Substitutions in an antibody Fv against a Fictibacillus anti-sigma factor antagonist

The surface covered by this antibody Fv was a patch of helices and neighbouring loops on the anti-sigma factor antagonist from Fictibacillus. All structures, and all gains, losses and ties in binding, were computed rather than measured.

Target sequence: MNLQINHHTIEQTHSLKLAGEVDAYTAPKLKEVLVPLTEKEGQEIIIDLSGIEYMDSTGLGIFVGALKSTKANNSSMKLRGMTERVRRIFEITGLTEVMDIENEVKGEAK

Starting design: VH: QVQLVQSGAEVKKPGASVKVSCKASGYTFTILLINWVRQAPGQGLEWMGYIILHSGLTYYDEKFQGRVTMTRDTSISTAYMELSRLRSDDTAVYYCARSTLEDFDSMGYWGQGTTVTVSS VL: DIQMTQSPSFLSASVGDRVTITCRASQSIYYVLAWYQQKPEKAPKRLIYKASTLASGVPSRFSGSGSGTEFTLTISSLQPEDFATYYCQQNGLTPATFGQGTKLEIK

Structure prediction before any mutation:
Amino acid sequence: MNLQINHHTIEQTHSLKLAGEVDAYTAPKLKEVLVPLTEKEGQEIIIDLSGIEYMDSTGLGIFVGALKSTKANNSSMKLRGMTERVRRIFEITGLTEVMDIENEVKGEAK
Amino acid sequence: QVQLVQSGAEVKKPGASVKVSCKASGYTFTILLINWVRQAPGQGLEWMGYIILHSGLTYYDEKFQGRVTMTRDTSISTAYMELSRLRSDDTAVYYCARSTLEDFDSMGYWGQGTTVTVSS
Amino acid sequence: DIQMTQSPSFLSASVGDRVTITCRASQSIYYVLAWYQQKPEKAPKRLIYKASTLASGVPSRFSGSGSGTEFTLTISSLQPEDFATYYCQQNGLTPATFGQGTKLEIK
Repeated sequence: MNLQINHHTIEQTHSLKLAGEVDAYTAPKLKEVLVPLTEKEGQEIIIDLSGIEYMDSTGLGIFVGALKSTKANNSSMKLRGMTERVRRIFEITGLTEVMDIENEVKGEAK
Repeated sequence: QVQLVQSGAEVKKPGASVKVSCKASGYTFTILLINWVRQAPGQGLEWMGYIILHSGLTYYDEKFQGRVTMTRDTSISTAYMELSRLRSDDTAVYYCARSTLEDFDSMGYWGQGTTVTVSS
Repeated sequence: DIQMTQSPSFLSASVGDRVTITCRASQSIYYVLAWYQQKPEKAPKRLIYKASTLASGVPSRFSGSGSGTEFTLTISSLQPEDFATYYCQQNGLTPATFGQGTKLEIK
């Protein structure tokens, strides 16, 4: 179980590139990086999930909590680059309907 | 406690259709998905497809595309699988099986199975 | 589609034995693999998911290992209730697929 997080900031835009797994074992690491950003006002958070091979309900809960926090603090969160497996988990749970997902066109250019 | 209770055994002639029901209790029905899996006599398990319960979106194995329809009725917490144009090699036990919150990719809860016999 | 091949297809063992069943995927499924136990005229029961995570209520004598294409289910000390058919199942790629099964019989 492994998670790498690359964080880059330009002005009020935070780009997080994730690689590995987001599950019960790695969720604390993600939470420590992501949640503080969501608690700031006026921030844009862009999360690149292209390196994520697996996600479970604990990992999903981090993203739900982050989304709620951004709304409470007038910030925004956008997801991009989901693998087929991760996208399916968002579909199964209904989160594709509430998350801001970049270029969500199945099987086409992203 | 999660329970999946399926409809009773069916005997059908070739060319007919069968609709198997799977009634859920002990959890919020509209979350996650229901898989349908069959097992011919003396054979292994064969995945047929699933239905995402909140949306009704379905994914069918290519083998069954055009013959299978999976639906659900959220008002009575029930999922359905209908298989049309039955033939003798569709004789099997049909299971519904639900994913779990800890793992979406496996089947943690199973119905008791519904035997469908197709004979002339 | 991903083909899952189990070995052996049949296994004869005694109570108290250590048993290993293997499952091979035709291509990498990462660790998206589950193991099921099925007794005659019963629905399958999930034993292991995510290759190595023990399902709730499953005895600790069951364990799973592996990733990529090679996976094992181990029963460390067989009990009388363990004589059954065992299936692996992948869902690393849709459609989900099962191994052909391993029947474990009493010697």

Numbering is sequential along each chain and follows no antibody scheme. Binder residues are marked heavy-chain or light-chain, and all others belong to the target. Each variant was made from, and compared with, the parent, meaning the best design at that point.

1. The first variant changed Y to S at light-chain position 30, in CDR-L1. The starting design had no reliable placement on the target, so the tyrosine's contacts were unknown. The predicted direction of binding was downward. The variant could not be placed either, leaving no contacts to explain the result, although losing a large aromatic surface may have mattered. The parent was retained.

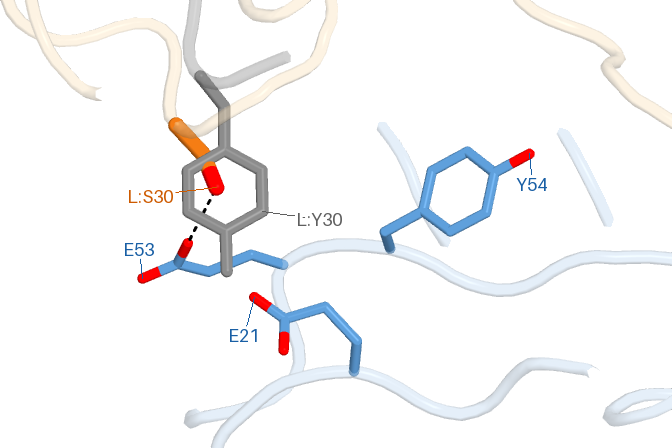
Y to S at light-chain position 30, with the old side chain in gray, the new one in orange and target E21, E53 and Y54 in blue. The close-ups each come from a single predicted structure, whose polar contacts are dashed; only those that persist from model to model count as bonds in the text.

2. This variant combined F to V at heavy-chain position 104 (CDR-H3) with K to W at light-chain position 50 (CDR-L2). Neither old residue had assignable contacts. When it came to this pair, predicted binding got worse. The pose remained uncertain and the effects could not be separated. Neither substitution was kept.

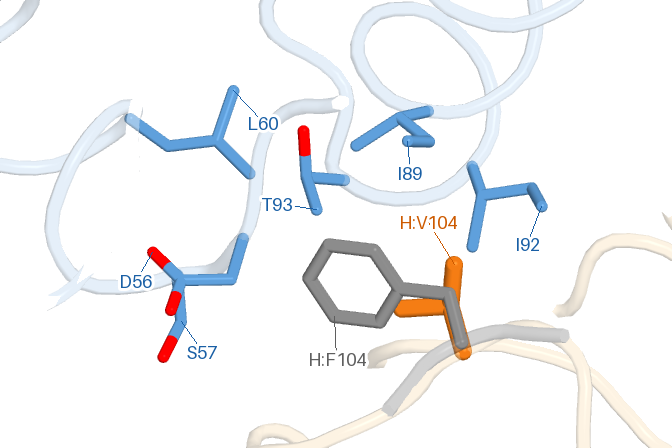
F to V at heavy-chain position 104, with target D56, S57, L60, I89, I92 and T93.

3. Y to E at heavy-chain position 50 (CDR-H2) accompanied F to D at heavy-chain position 104, again with the old contacts unknown. For these substitutions, predicted binding was steady. A defined pose did emerge, in which heavy-chain E50 formed a salt bridge with R88, while heavy-chain D104 formed one with R85 and lay against Y54, hydrogen-bonding to it. The acids complemented the target's arginines, but perhaps only enough to offset the lost rings. The parent stayed.

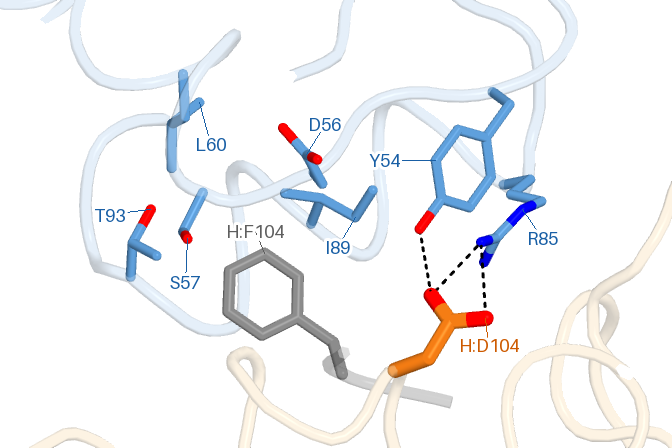
F to D at heavy-chain position 104, with target residues including Y54, S57, R85 and I89.

4. F to Y at heavy-chain position 104 was made alone, still on the unplaced starting design. Of the two, the better predicted binder was the variant, which became the parent. Heavy-chain Y104 rested against S57, L60, I89 and T93. An aromatic ring probably suited this largely nonpolar patch, but the added hydroxyl showed no hydrogen bond to the target, so the contacts did not explain the advantage over phenylalanine.

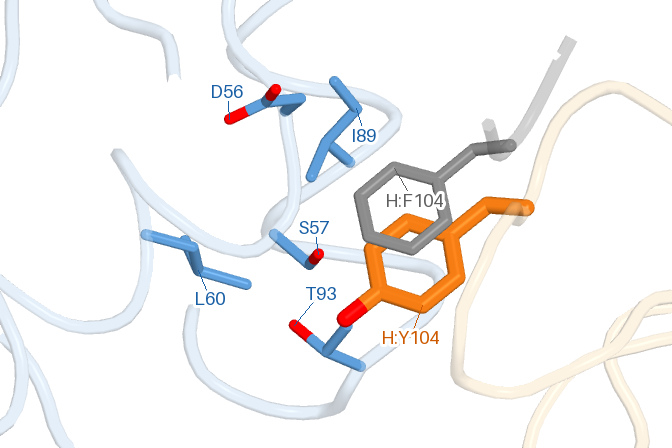
F to Y at heavy-chain position 104, with target D56, S57, L60, I89 and T93.

5. In CDR-L3, G to Y at light-chain position 92 came with T to N at light-chain position 94. The glycine had only grazed R85, and the threonine had hydrogen-bonded to R88. In the model, the variant seemed to bind far more strongly than the parent, and both substitutions were carried forward. Light-chain Y92 lay against E53 and R85, hydrogen-bonded to the side chain and backbone of E53, and bonded to R85 through its own backbone. Light-chain N94 only brushed E84 and R88, while light-chain L93 gained contact with E84. The tyrosine plausibly filled space that glycine had left empty, though this variant could not divide the credit.

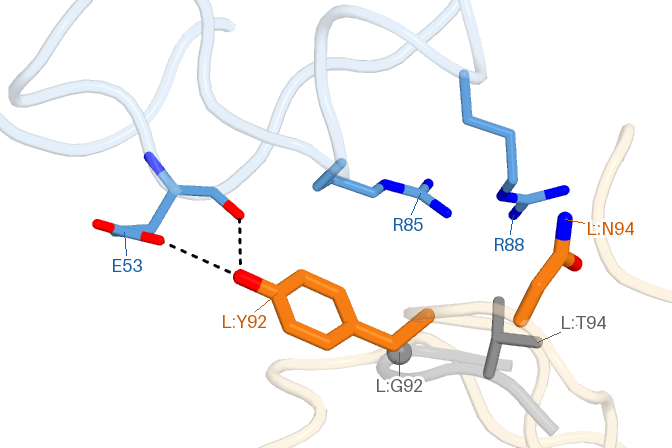
G to Y at light-chain position 92 and T to N at light-chain position 94, with target E53, R85 and R88.

6. Y to K was introduced at both heavy-chain position 104 and light-chain position 92. The first tyrosine had contacted S57, I89 and T93, and the second E53 and R85. Predicted binding moved sharply downward, and the parent was retained. The variant had no dependable pose. Replacing rings with positive charges near R85 and R88 probably both removed packing and added repulsion.

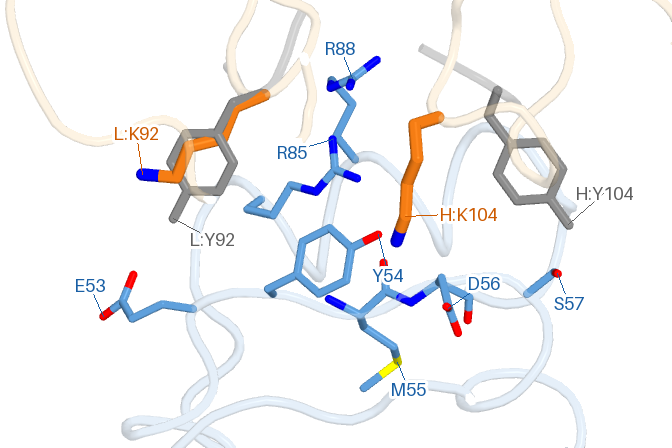
Y to K at heavy-chain position 104 and light-chain position 92, overlaid on the parent's pose, with target residues including E53, S57, R85 and R88.

7. S to T at heavy-chain position 55 (CDR-H2) was paired with Y to T at light-chain position 30. The serine had just reached E97, whereas the tyrosine had lain across E21, E53 and Y54. With this pair, predicted binding got much worse, and neither was kept. Heavy-chain T55 had no lasting contact, and light-chain T30 only skimmed E53. New packing of heavy-chain Y50 with R88, light-chain Y31 with E21 and light-chain V32 with R85 apparently did not compensate. The missing ring was a likely cause, though it was not isolated here.

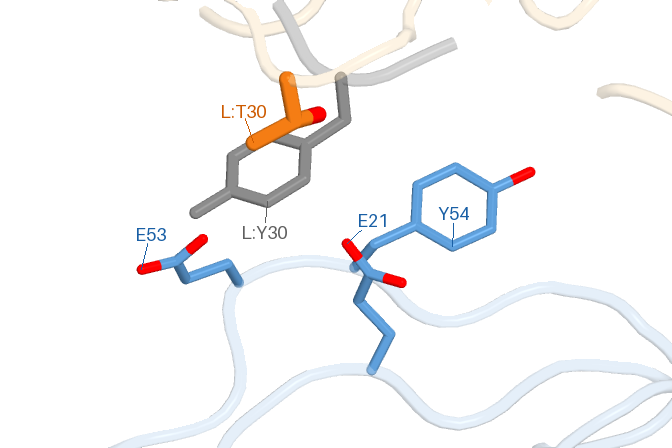
Y to T at light-chain position 30, with target E21, E53 and Y54.

8. Y to F at heavy-chain position 104 removed the hydroxyl from the ring that touched S57, I89 and T93. For this substitution, computed binding held steady, and the parent kept its tyrosine. Heavy-chain F104 met the same residues and also L60, suggesting that in this background the ring did the work and the hydroxyl was dispensable.

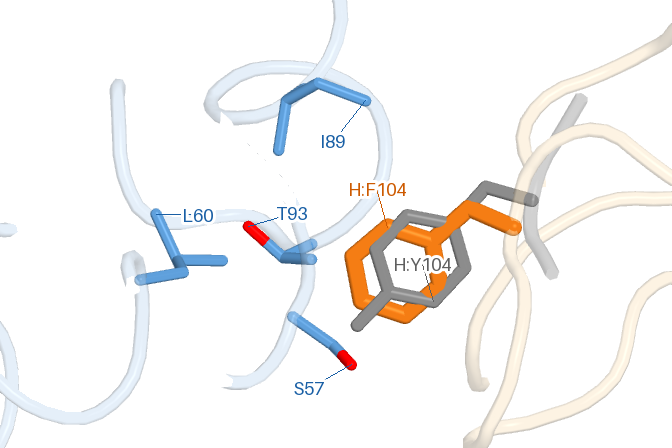
Y to F at heavy-chain position 104, with target S57, L60, I89 and T93.

9. Y to G at light-chain position 92 was combined with L to F at light-chain position 93. The tyrosine had engaged E53 and R85, and the leucine E84 and R85. Between parent and variant, the better predicted binder was the parent, by a wide margin. Light-chain G92 kept only the backbone hydrogen bond to R85, and light-chain F93 touched R85 but not E84. Heavy-chain L32 gained contact with I92, but hydrogen bonds were lost between heavy-chain H54 and the backbone of target G94, and between the light-chain N91 backbone and R85. A looser fit of CDR-L3 probably contributed, and both substitutions were dropped.

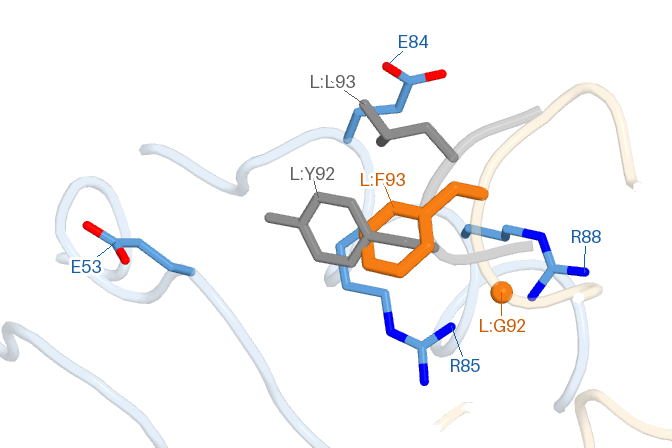
Y to G at light-chain position 92 and L to F at light-chain position 93, with target E53, E84, R85 and R88.

10. D to N at heavy-chain position 105 (CDR-H3) came with L to V at light-chain position 93. The aspartate had formed salt bridges with R85 and R88, and the leucine had rested on E84 and R85. The variant appeared, by prediction, to bind far less strongly than the parent, which stayed. Heavy-chain N105 managed only a hydrogen bond to R88, which light-chain V93 scarcely reached. Light-chain N91 lost its backbone bond to R85 and light-chain Y92 its packing with E53, although CDR-L1 gained contacts with D23, E53 and Y54. Neutralizing the arginines' partner was plausibly costly, but the shortened leucine may have shared the blame.

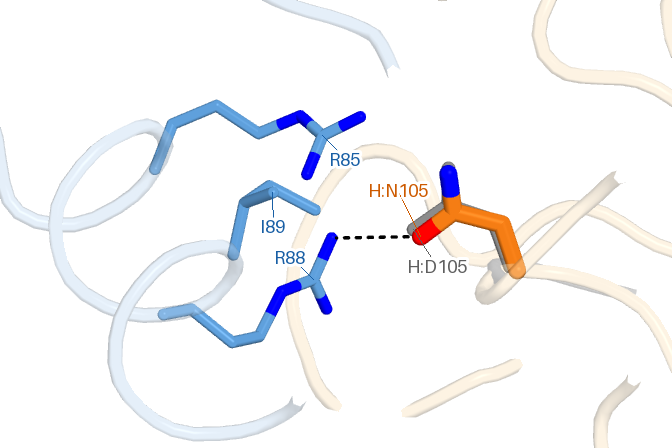
D to N at heavy-chain position 105, with target R85, R88 and I89.

11. Y to D at light-chain position 30 replaced the ring that covered E21, E53 and Y54. The direction of modelled binding was steeply downward, and the substitution was discarded. The Fv could no longer be placed reliably. Aspartate, like serine and threonine before it, lacked the ring's broad surface, and its charge was probably also repelled by the target's glutamates.

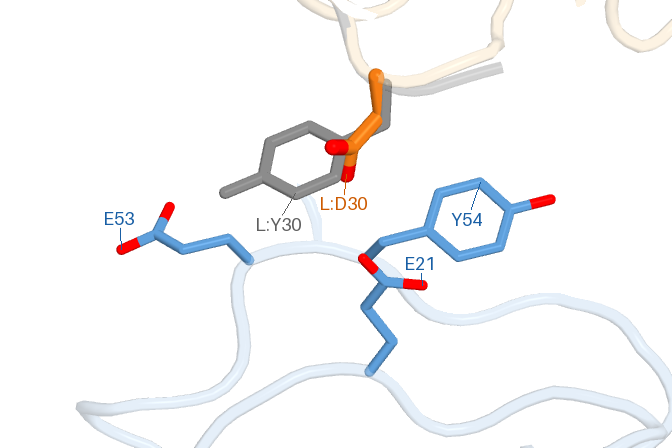
Y to D at light-chain position 30, overlaid on the parent's pose, with target E21, E53 and Y54.

12. Within CDR-H3, Y to F at heavy-chain position 104 was joined by G to D at heavy-chain position 108. The tyrosine had touched S57, I89 and T93, while the glycine had no consistent target contact. When it came to this combination, predicted binding got better, and the variant became the parent. Heavy-chain F104 sat against I89 and I92, heavy-chain L32 gained contact with I92, and heavy-chain L101 with S57. Because phenylalanine alone had been neutral in variant 8, the gain seemed to need heavy-chain D108. That residue made no stable contact with the target, so its effect was presumably indirect, perhaps through loop shape or overall charge.

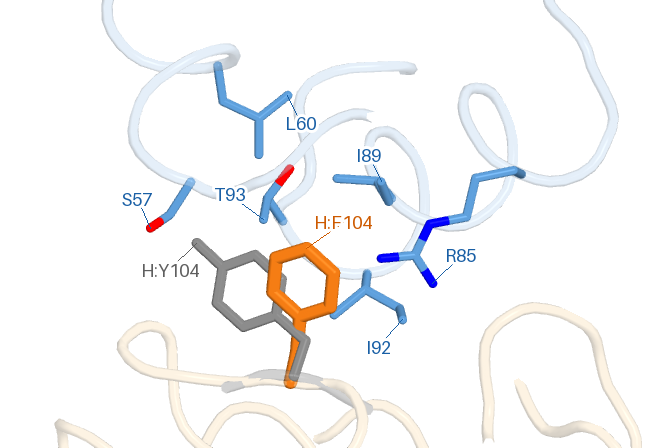
Y to F at heavy-chain position 104, with target S57, L60, R85, I89, I92 and T93.

13. L to I at heavy-chain position 32 (CDR-H1) was paired with Y to V at light-chain position 92. The leucine had contacted I92, and the tyrosine E53 and R85. For this pair, expected binding was lower, so the parent stayed. Heavy-chain I32 still met I92, but light-chain V92 retained only the backbone bond to R85. The lost tyrosine contacts were the likelier cause, although the substitutions were not tested apart.

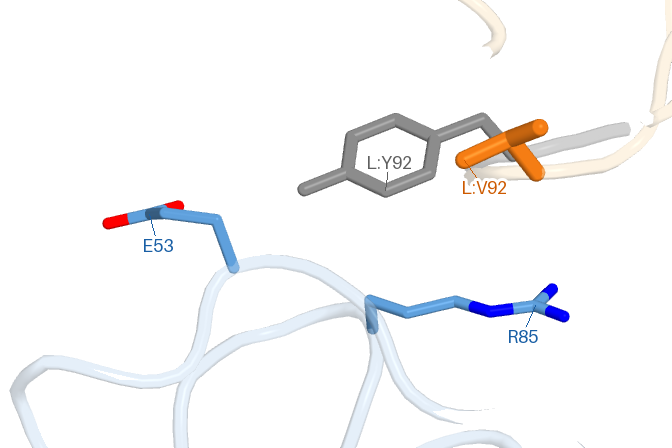
Y to V at light-chain position 92, with target E53 and R85.

14. Y to G at light-chain position 92 was then made alone. The tyrosine had lain against E53 and R85 and hydrogen-bonded to the E53 backbone. Of the two designs, the parent was by far the better predicted binder and was retained. Light-chain G92 preserved the backbone bond to R85, but light-chain L93 lost contact with R85 and heavy-chain Y50 lost its hydrogen bond to R88, while light-chain N94 settled against R88. This isolated the value of the tyrosine side chain, which probably steadied neighbouring contacts as well as making its own.

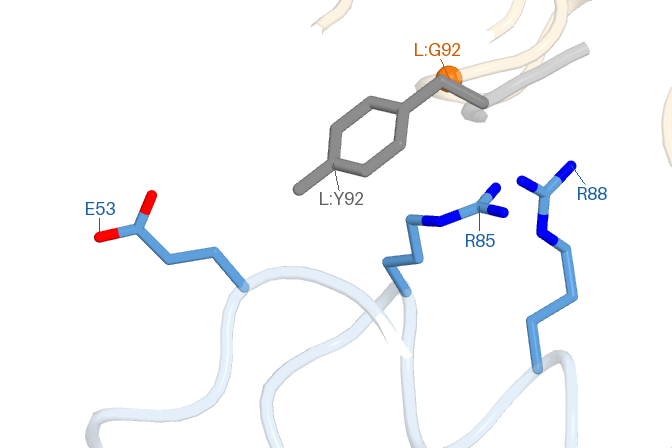
Y to G at light-chain position 92, with target E53, R85 and R88.

15. I to L at heavy-chain position 52 (CDR-H2) came with K to N at light-chain position 50. The isoleucine had rested on E91 and I92, and the lysine had grazed D56. The modelled variant seemed to bind much less strongly than the parent and was set aside. Heavy-chain L52 touched only I92, and light-chain N50 had no persistent contact. Light-chain N94 gained packing with R88, but heavy-chain H54 lost its hydrogen bonds to the target backbone at I92 and G94, and heavy-chain Y50 its bond to R88. Isoleucine's branching may have helped position CDR-H2, though a role for the lysine near acidic D56 could not be excluded.

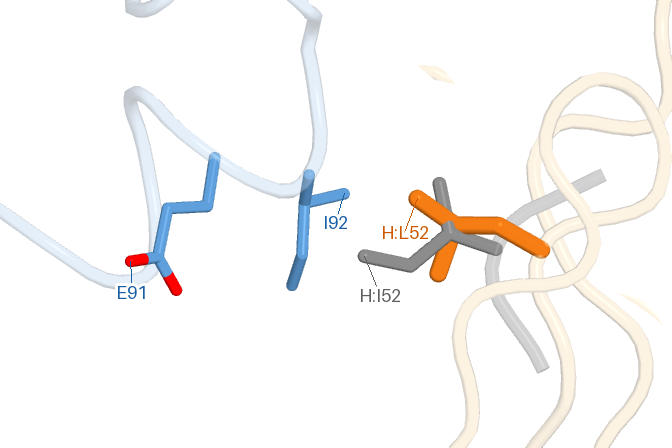
I to L at heavy-chain position 52, with target E91 and I92.

16. L to N at heavy-chain position 32 put a polar amide where leucine had leaned on I92. Predicted binding moved downward, and the leucine was kept. Heavy-chain N32 made no regular contact, heavy-chain H54 lost its bond to the backbone of target G94, and heavy-chain F104 exchanged contact with I89 for T93. Since both leucine and isoleucine had reached I92, this spot probably called for a nonpolar side chain.

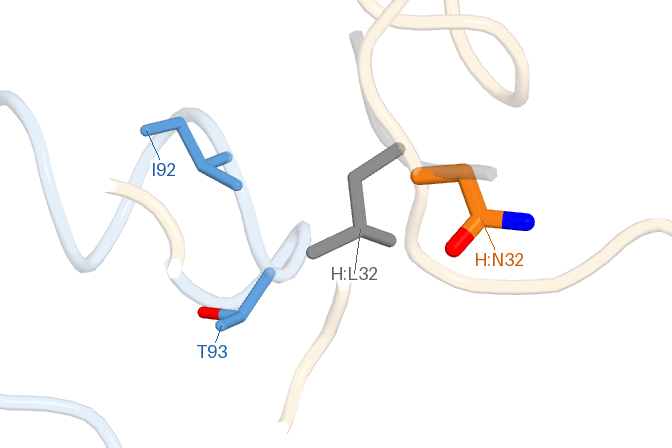
L to N at heavy-chain position 32, with target I92 and T93.

17. A to D at light-chain position 55 altered a CDR-L2 residue with no sustained target contact. With this substitution, predicted binding stayed where it was, and the parent was unchanged. Light-chain D55 also remained clear of the target, which likely explained the tolerance, although light-chain Y31 picked up contact with Y54.

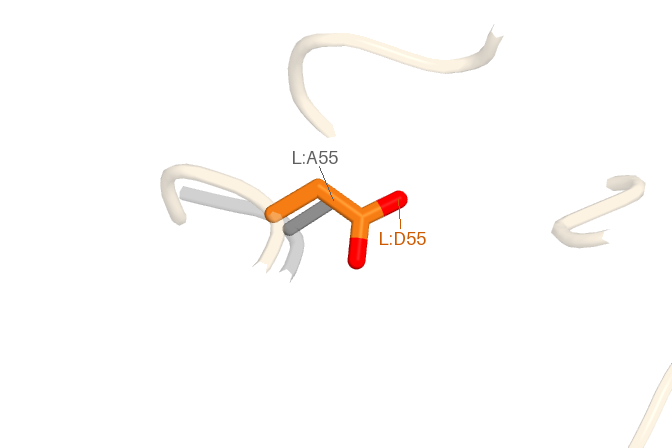
A to D at light-chain position 55, with no target residue near enough to be drawn.

18. F to I at heavy-chain position 104 was combined with Y to G at light-chain position 30. The phenylalanine had touched I89 and I92, and the tyrosine E21, E53 and Y54. For this pair, predicted binding was much lower, and neither was kept. Heavy-chain I104 still reached I89 and I92, whereas light-chain G30 held no contact. Light-chain V32 gained packing with R85, but heavy-chain Y50 and light-chain N91 lost hydrogen bonds to R88, and light-chain Y92 no longer lay against E53. The missing tyrosine was the more plausible cause, in line with its other replacements, though the isoleucine may have contributed.

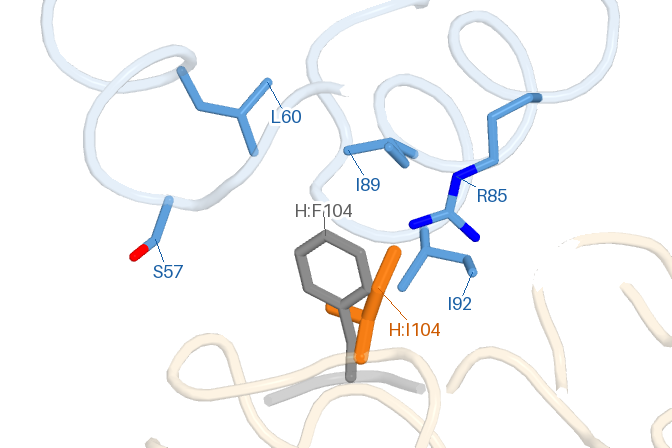
F to I at heavy-chain position 104, with target S57, L60, R85, I89 and I92.

The best design overall was variant 12, predicted to bind far better than the starting design, with moderate confidence in its modelled interface. It carried G to D at heavy-chain position 108, G to Y at light-chain position 92 and T to N at light-chain position 94. Heavy-chain position 104 had returned to phenylalanine.

Final design: VH: QVQLVQSGAEVKKPGASVKVSCKASGYTFTILLINWVRQAPGQGLEWMGYIILHSGLTYYDEKFQGRVTMTRDTSISTAYMELSRLRSDDTAVYYCARSTLEDFDSMDYWGQGTTVTVSS VL: DIQMTQSPSFLSASVGDRVTITCRASQSIYYVLAWYQQKPEKAPKRLIYKASTLASGVPSRFSGSGSGTEFTLTISSLQPEDFATYYCQQNYLNPATFGQGTKLEIK

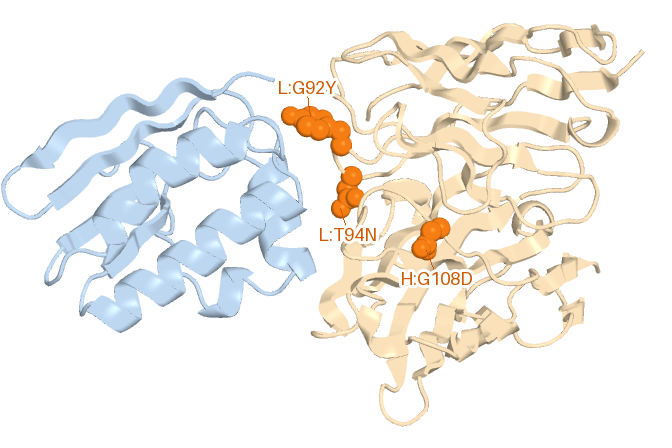
The whole final complex, with the target in pale blue, the binder in pale orange and side chains that differ from the start as orange spheres.

The predictions favored tyrosines at light-chain positions 30 and 92, the first covering E21, E53 and Y54 and the second spanning E53 and R85. Single substitutions supported both. Around R85 and R88, they favored an acid at heavy-chain position 105 and leucine at light-chain position 93, though these were changed only in paired substitutions. Heavy-chain Y50 and light-chain N91 and N94 supplied hydrogen bonds in the same area.

At the nonpolar patch around I89 and I92, the predictions favored an aromatic ring at heavy-chain position 104, leucine at heavy-chain position 32 and, less certainly, isoleucine at heavy-chain position 52, with heavy-chain H54 bonding to the target backbone. Aspartate at heavy-chain position 108 appeared to help indirectly. The predictions argued against shrinking the tyrosine at light-chain position 30 or 92, placing an acid beside E21 and E53, or making heavy-chain position 32 polar, and probably against adding positive charge or removing negative charge near R85 and R88.